A proline flanked by acidic and aromatic residues marked the site where a nanobody was modelled against a bacterial DUF2442 domain-containing protein.

Target sequence: MIPRIKSVKPLEKYMLHVTFDDGRDCLYDVGEDIENIKGYEDLKIIHGLFEQVQLDESRTCVFWNDFIDLPSDAIYEYGKGKAESYE

Starting nanobody: QVQLQESGGGLVQAGGSLRLSCAASGRSFRFYQMGWFRKAPGKEREFVAAILSSGGSTYYADSVKGRFAFSRDNAKNTVYLQMNSLKPEDTAVYYCVAQFGERRRIVDENPNGYWGQGTQVTVSS

Structure prediction before any mutation:
């Protein structure tokens, strides 16, 4: 089952605050994706791009342009709650 | 970084079958679209098949639809292309491709995709 995103908000240091329809609330570190996914360095290089994150109509991914997106189940699986962020 | 290794190519008579494998190394394999392209002498590289990261939906070029079946095993970081009813015109080097994300379909080619080195498939009459 693909989790549906309720909201996404860009934060400082390439973090996203993401909430899901099932009530999960997490912080996701896009900085790791910038370092590890080919082409995602543009989020850092292109001024203002990171802050333009959008939620797609199906609410199953977030995207910045046609080449840079993150699926909701990756965010759900690898995102951290407040308590998980300090473990 | 993703590294891809194709295997399973070879020589087969027309009407025969082959199963190609592509093993991926690297993290987060299950979130990559995977695809196959092929290059025959004197022709441009062409799309063959893709399988999505989420849900495992597949897409095929019209020339192989109904004959080829694409599948993935995320636990083994591996995808398979079952090729049945092979024809001489299927002769080509087959390349595995990995592309993160799901908004841009792999058939539209993405300069950010990772490519394997290819495996030769030869179909004799």
């Amino acid at each position: 089952m693909i989790p549906r995103i309720k909201s996404v908000k860009p934060l400082e240091k390439y973090m996203l605050h993401v909430t899901f329809d099932d009530g999960r609330d997490c912080l996701y570190d896009v900085g790791e994706d910038i370092e590890n996914i080919k082409g995602y360095e543009d989020l850092k290089i292109i001024h203002g791009l990171f802050e333009q994150v959008q939620l797609d109509e199906s609410r199953t991914c977030v995207f910045w342009n046609d080449f840079i997106d993150l699926p909701s189940d990756a965010i759900y699986e690898y995102g951290k709650g407040k308590a998980e962020s300090y473990e | 970084q993703v590294q891809l290794q194709e295997s399973g190519g070879g020589l087969v008579q027309a009407g025969g079958s082959l199963r190609l494998s592509c093993a991926a190394s690297g993290r987060s394999f299950r979130f990559y679209q995977m695809g196959w392209f092929r290059k025959a002498p004197g022709k441009e590289r062409e799309f063959v098949a893709a399988i999505l990261s989420s849900g495992g939906s597949t897409y095929y070029a019209d020339s192989v639809k109904g004959r080829f079946a694409f599948s993935r095993d995320n636990a083994k970081n591996t995808v398979y292309l079952q090729m049945n009813s092979l024809k001489p015109e299927d002769t080509a080097v087959y390349y595995c491709v990995a592309q993160f994300g799901e908004r841009r379909r792999i058939v539209d080619e993405n300069p950010n995709g990772y490519w394997g080195q290819g495996t030769q498939v030869t179909v004799s009459s």

Binding was never measured: all structures and effects reported here were computed. Residues were numbered sequentially along each chain, not by an antibody scheme. Each candidate was made from, and compared with, the best design so far, called the working design.

The first candidate carried Tyr32Trp in CDR1, where the tyrosine had only grazed the target's Ile37. The variant was predicted to preserve affinity and was not kept. Tryptophan packed against Ile37, but gains and losses at the binder's Phe31 and Arg103 suggested a reshuffling of contacts with no net benefit.

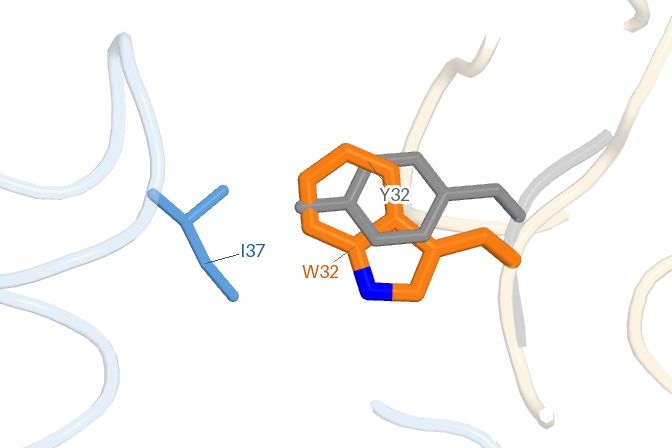
Tyr32Trp beside Ile37, with the old side chain in gray, the new in orange and target residues in blue. Throughout, dashed lines are the polar contacts of just the one model drawn; the text counts only contacts that most of the models share.

Arg30Thr replaced a CDR1 arginine that formed a salt bridge with the target's helical Glu77. For predicted binding, it was very harmful, leaving no reliable pose. Threonine, short and uncharged, presumably could not replace that ion pair.

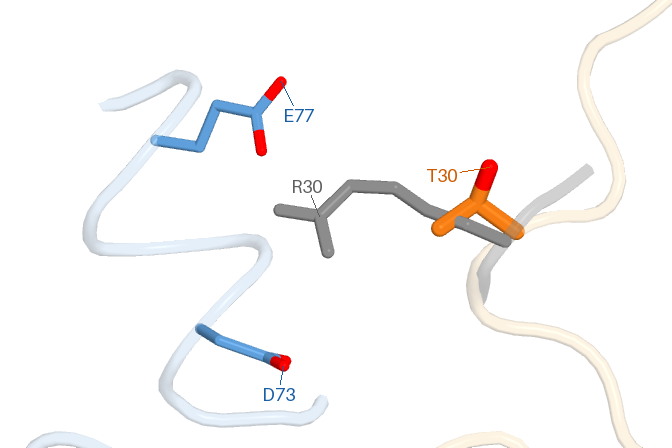
Arg30Thr overlaid on the earlier pose, near the target's Asp73 and Glu77.

Glu102Arg+Arg104Ala+Asn112Tyr altered CDR3. Glu102 had made a backbone hydrogen bond to the target's Asp69 despite their like charges, Arg104 had rested on Phe67, and Asn112 on Lys38 and Gly39. Modelled affinity appeared higher, and this became the working design. Arg102 kept the backbone bond and added a salt bridge to Asp73, a hydrogen bond to the Thr60 backbone, and packing on Ile2 and Pro71. Ala104 still touched Phe67, while Tyr112 packed on Gly39 and Phe67 and hydrogen-bonded to Asp42. Charge reversal plausibly suited this acidic patch, although no substitution was isolated.

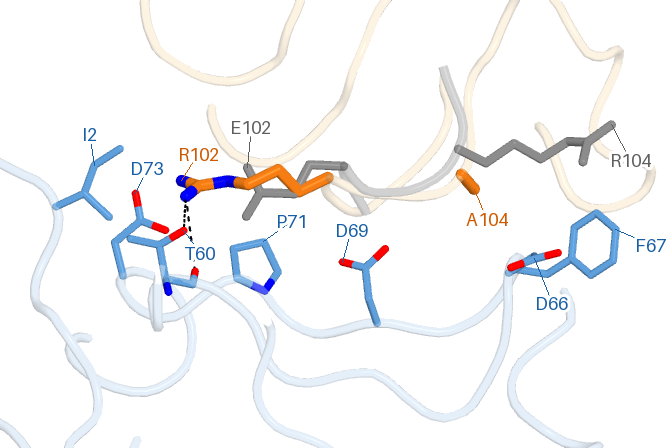
Glu102Arg and Arg104Ala with the target's Thr60, Phe67, Asp69, Pro71 and Asp73.

Arg30Ser+Phe31Ser+Arg102Tyr changed the arginines paired with the target's Glu77 and Asp73, plus a phenylalanine lying on Asp73, Ala74 and Tyr78. The binder's predicted hold was much weaker, and its placement uncertain. Losing both charges and the ring was a likely cause, but their shares could not be separated.

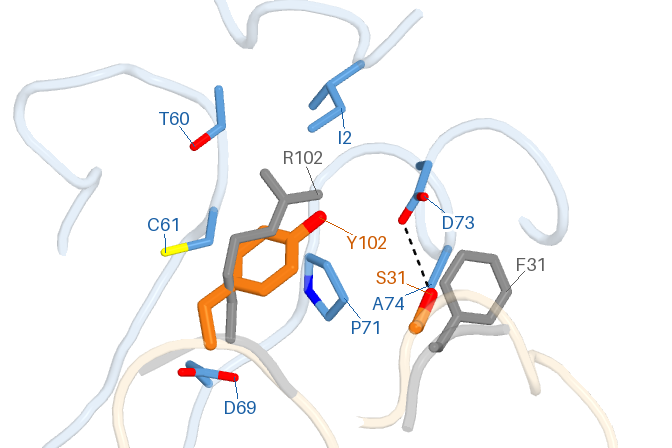
Arg102Tyr and Phe31Ser near the target's Asp69, Pro71, Asp73 and Ala74.

Arg27Pro replaced a CDR1 residue that now only brushed the target's Tyr78. Computed affinity was maintained, and the working design stood. Proline made no lasting contact, while the binder's Arg103 gained a salt bridge to the target's Asp56. Position 27 seemed peripheral.

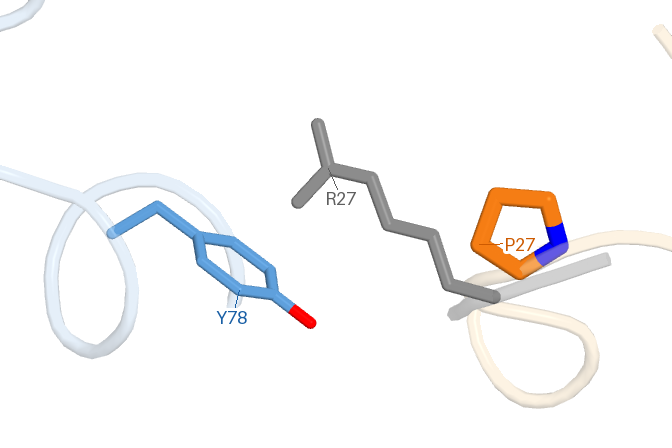
Arg27Pro near the target's Tyr78.

Next came Gln99Phe, at a CDR3 position without steady target contact. Predicted affinity was sharply lowered. Phenylalanine made no steady contact either, so the interface offered no explanation; an effect on loop shape was possible.

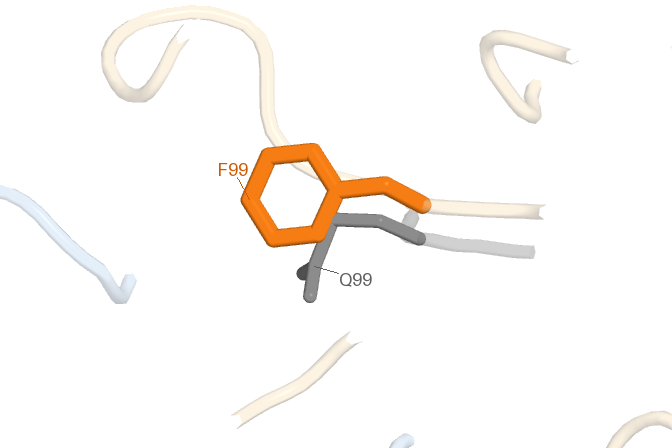
Gln99Phe, with no target residue close enough to be drawn.

Phe31Leu+Arg102Gly+Tyr112Asn replaced the ring on the target's Ala74 and Tyr78, the arginine paired with Asp73, and the tyrosine bonded to Asp42. The variant was predicted to be strongly affinity-lowering and had no dependable pose. All three side chains shrank, probably costing packing and polar contacts together.

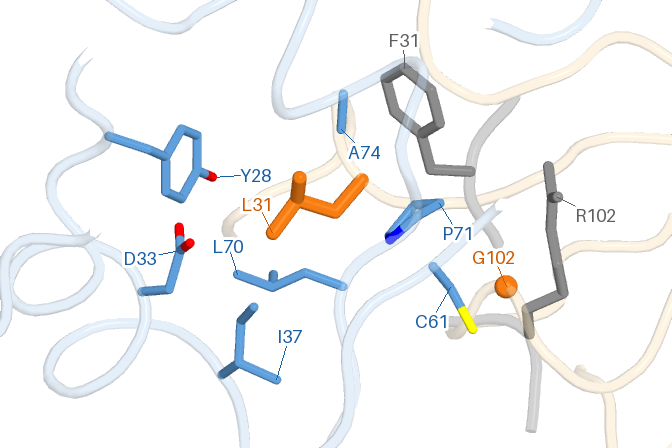
Phe31Leu and Arg102Gly with the target's Ile37, Leu70, Pro71 and Ala74.

Tyr112Trp changed only the tyrosine that lay on the target's Gly39 and Phe67 and bonded to Asp42. For modelled binding, it was highly detrimental, and no convincing complex emerged. The larger indole, lacking the hydroxyl, may have fitted poorly against these loops.

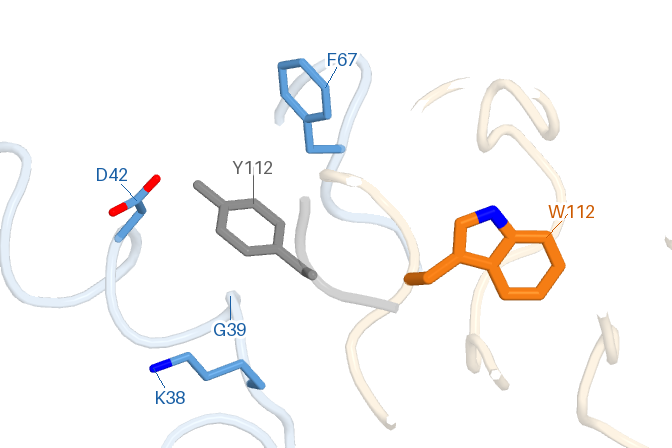
Tyr112Trp near the target's Lys38, Gly39, Asp42 and Phe67.

Arg103Trp replaced a CDR3 arginine that packed on the target's strand residues Cys61, Phe63 and Asp69 and made a backbone hydrogen bond to Asp69. Predicted affinity appeared far lower, with the pose unresolved. A rigid, neutral ring probably could not mimic a long, flexible cation on this acid-bordered surface.

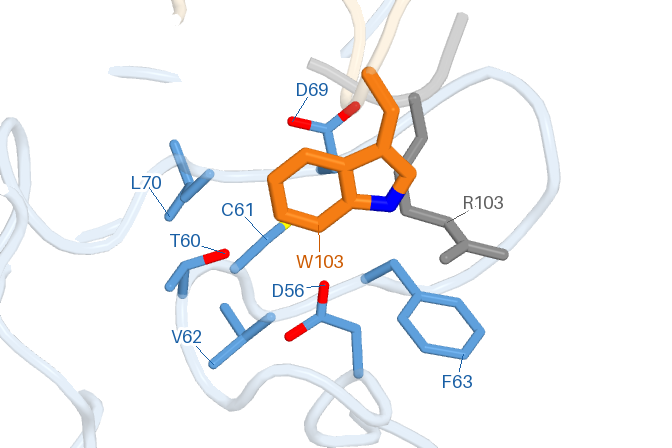
Arg103Trp overlaid on the earlier pose, near the target's Asp56, Cys61, Phe63 and Asp69.

Phe100Tyr added a hydroxyl to the CDR3 ring seated among the target's Ile37, Tyr40, Leu70 and Pro71. The computed hold was stronger, and the substitution was carried forward. Tyr100 retained this packing except on Leu70, while the binder's Arg103 gained the Asp56 salt bridge and left Cys61. That bridge had also appeared with Arg27Pro without benefit, and the hydroxyl had no evident partner, so the contacts did not clearly explain the gain.

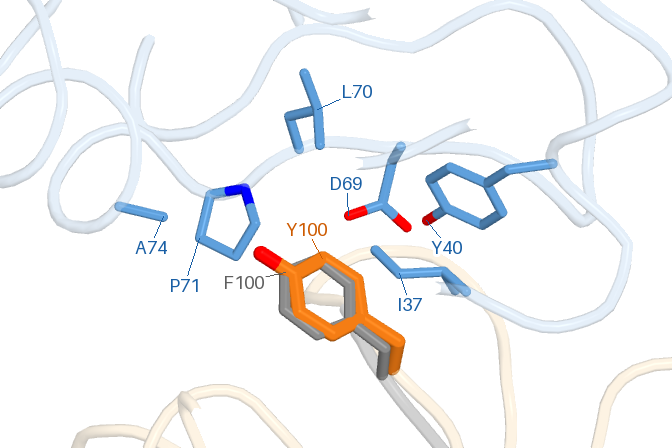
Phe100Tyr among the target's Ile37, Tyr40, Leu70 and Pro71.

Phe31Trp+Arg102Gln+Tyr112Trp altered the ring on the target's Pro71, Asp73, Ala74 and Tyr78, the arginine paired with Asp73, and the tyrosine bonded to Asp42. Expected affinity decreased steeply, and the pose became unreliable. Tyr112Trp alone had done likewise, so little could be inferred about the other two.

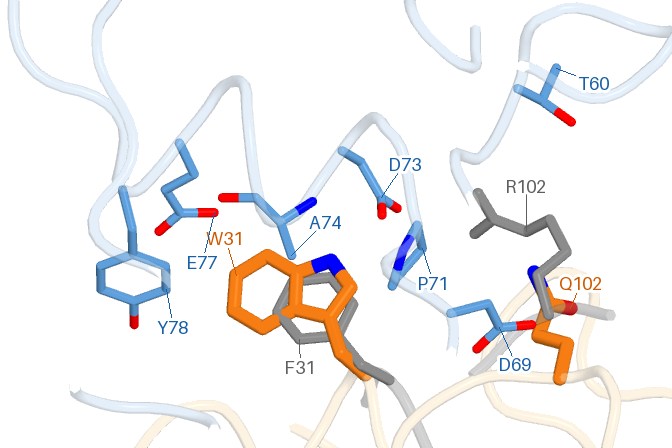
Phe31Trp and Arg102Gln near the target's Asp69, Pro71, Asp73 and Tyr78.

Gln99Phe was then applied to the updated working design, where the glutamine skimmed the target's Phe67. Predicted affinity was again greatly lowered, this time without a credible pose. The repetition suggested that CDR3 tolerated this ring poorly.

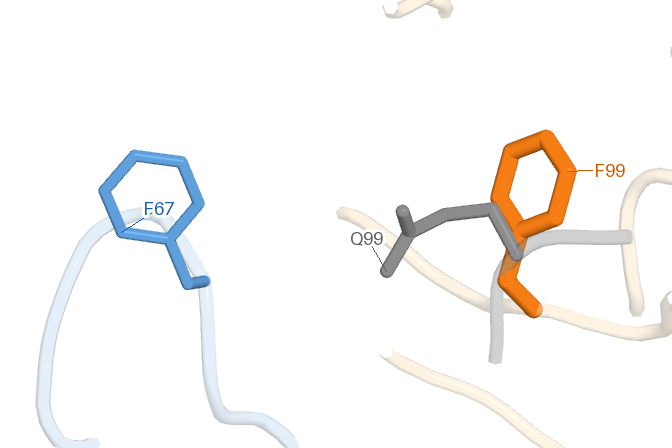
Gln99Phe near the target's Phe67.

Gly101Arg added a side chain where CDR3 lightly touched the target's Asp69 and Pro71. The variant was predicted to lower affinity severely and could not be placed with confidence. Despite the nearby negative charge, the loop may have needed glycine's small size or backbone freedom.

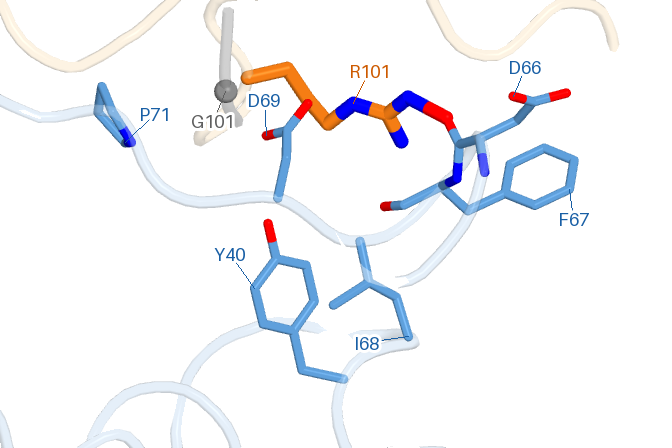
Gly101Arg near the target's Tyr40, Phe67, Asp69 and Pro71.

Gly113Leu replaced a CDR3 glycine whose backbone hydrogen-bonded to the target's loop residue Lys38. For predicted binding, it was beneficial, and it joined the working design. Leucine traded that bond for packing on Lys38, plausibly against the lysine's hydrocarbon stem. The binder's Arg103 regained Cys61, while Ala104 lost a backbone bond to Asp69, Asn110 left Phe67, and Tyr112 left Gly39.

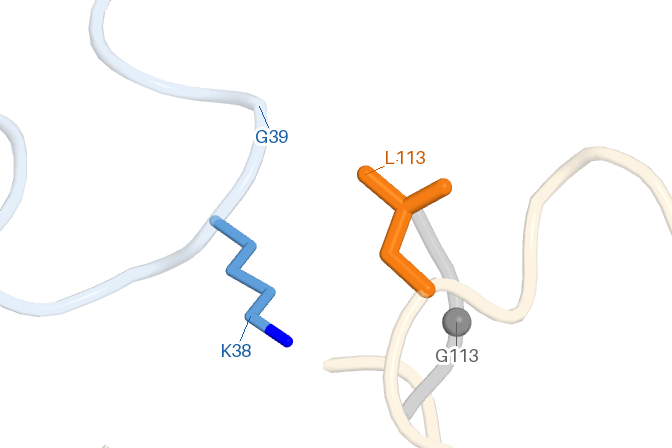
Gly113Leu beside the target's Lys38 and Gly39.

Arg103Asn+Ala104Ser+Tyr114Asn changed the arginine spanning the target's Asp56, Cys61, Phe63 and Asp69, an alanine grazing Asp66 and Asp69, and a tyrosine that packed on Lys38 and bonded to its backbone. Computed affinity appeared much lower, with no trustworthy pose. The shorter polar residues at 103 and 114 may have stripped packing from two separate patches, though individual effects were unresolved.

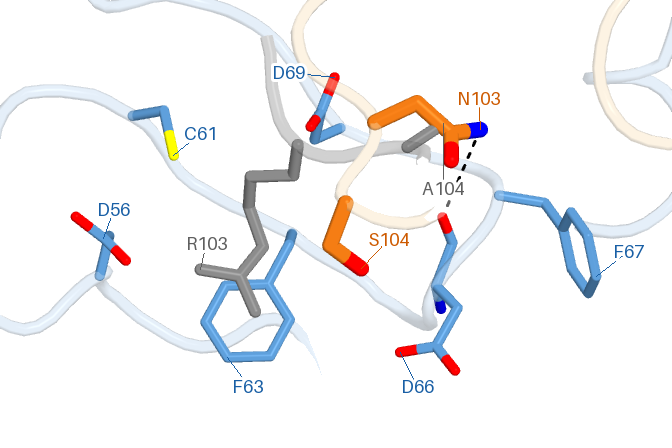
Arg103Asn and Ala104Ser near the target's Asp56, Phe63, Asp66 and Asp69.

Arg103Val replaced only that arginine, with its Asp56 salt bridge and strand packing. The modelled hold was far weaker and the pose ill-defined. Since both large and small neutral replacements fared badly, arginine's combination of reach and charge probably mattered.

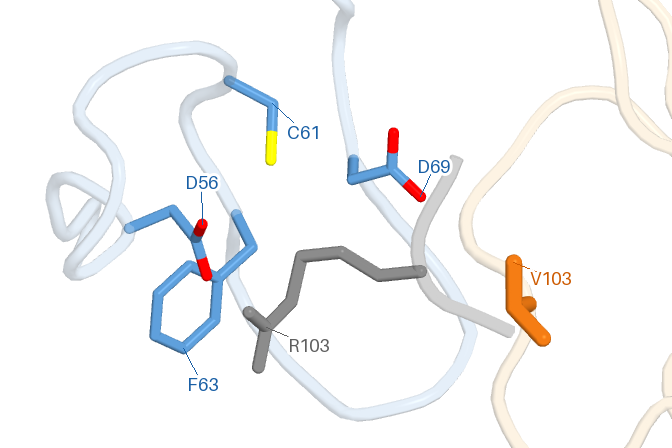
Arg103Val overlaid on the earlier pose, near the target's Asp56, Cys61, Phe63 and Asp69.

The best design overall carried Phe100Tyr+Glu102Arg+Arg104Ala+Asn112Tyr+Gly113Leu. It had a confidently modelled interface and was predicted to bind far better than the starting nanobody.

Final sequence: QVQLQESGGGLVQAGGSLRLSCAASGRSFRFYQMGWFRKAPGKEREFVAAILSSGGSTYYADSVKGRFAFSRDNAKNTVYLQMNSLKPEDTAVYYCVAQYGRRARIVDENPYLYWGQGTQVTVSS

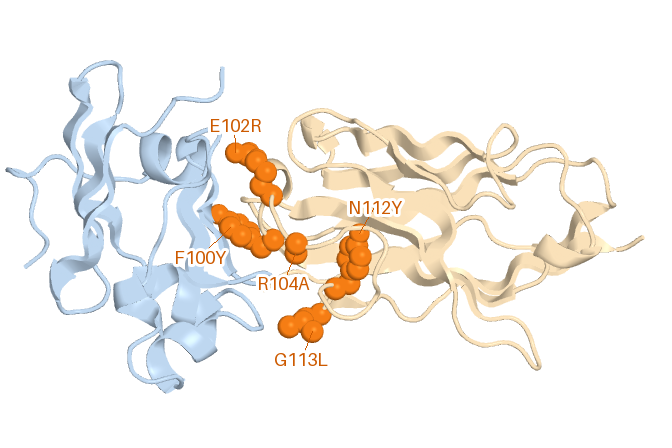
The final complex, with the target pale blue, the binder pale orange and substituted side chains as orange spheres.

The predictions favored arginines facing the target's acids: binder position 30 to Glu77, 102 to Asp73, and 103 to Asp56, with the backbones of 102 and 103 bonded to Asp69. They favored aromatic rings around the target's Pro71, with Phe31 extending to Ala74 and Tyr78, and Tyr100 to Ile37 and Tyr40. On the target's loops, Pro111 packed on Phe67, while Leu113 and Tyr114 covered Lys38. Support for Phe31, Arg102 and Tyr114 came only from contacts and combined substitutions. The predictions disfavored neutral replacements at 30 and 103, phenylalanine at 99, arginine at 101 and tryptophan at 112, even though Tyr112 was not among the final contacts.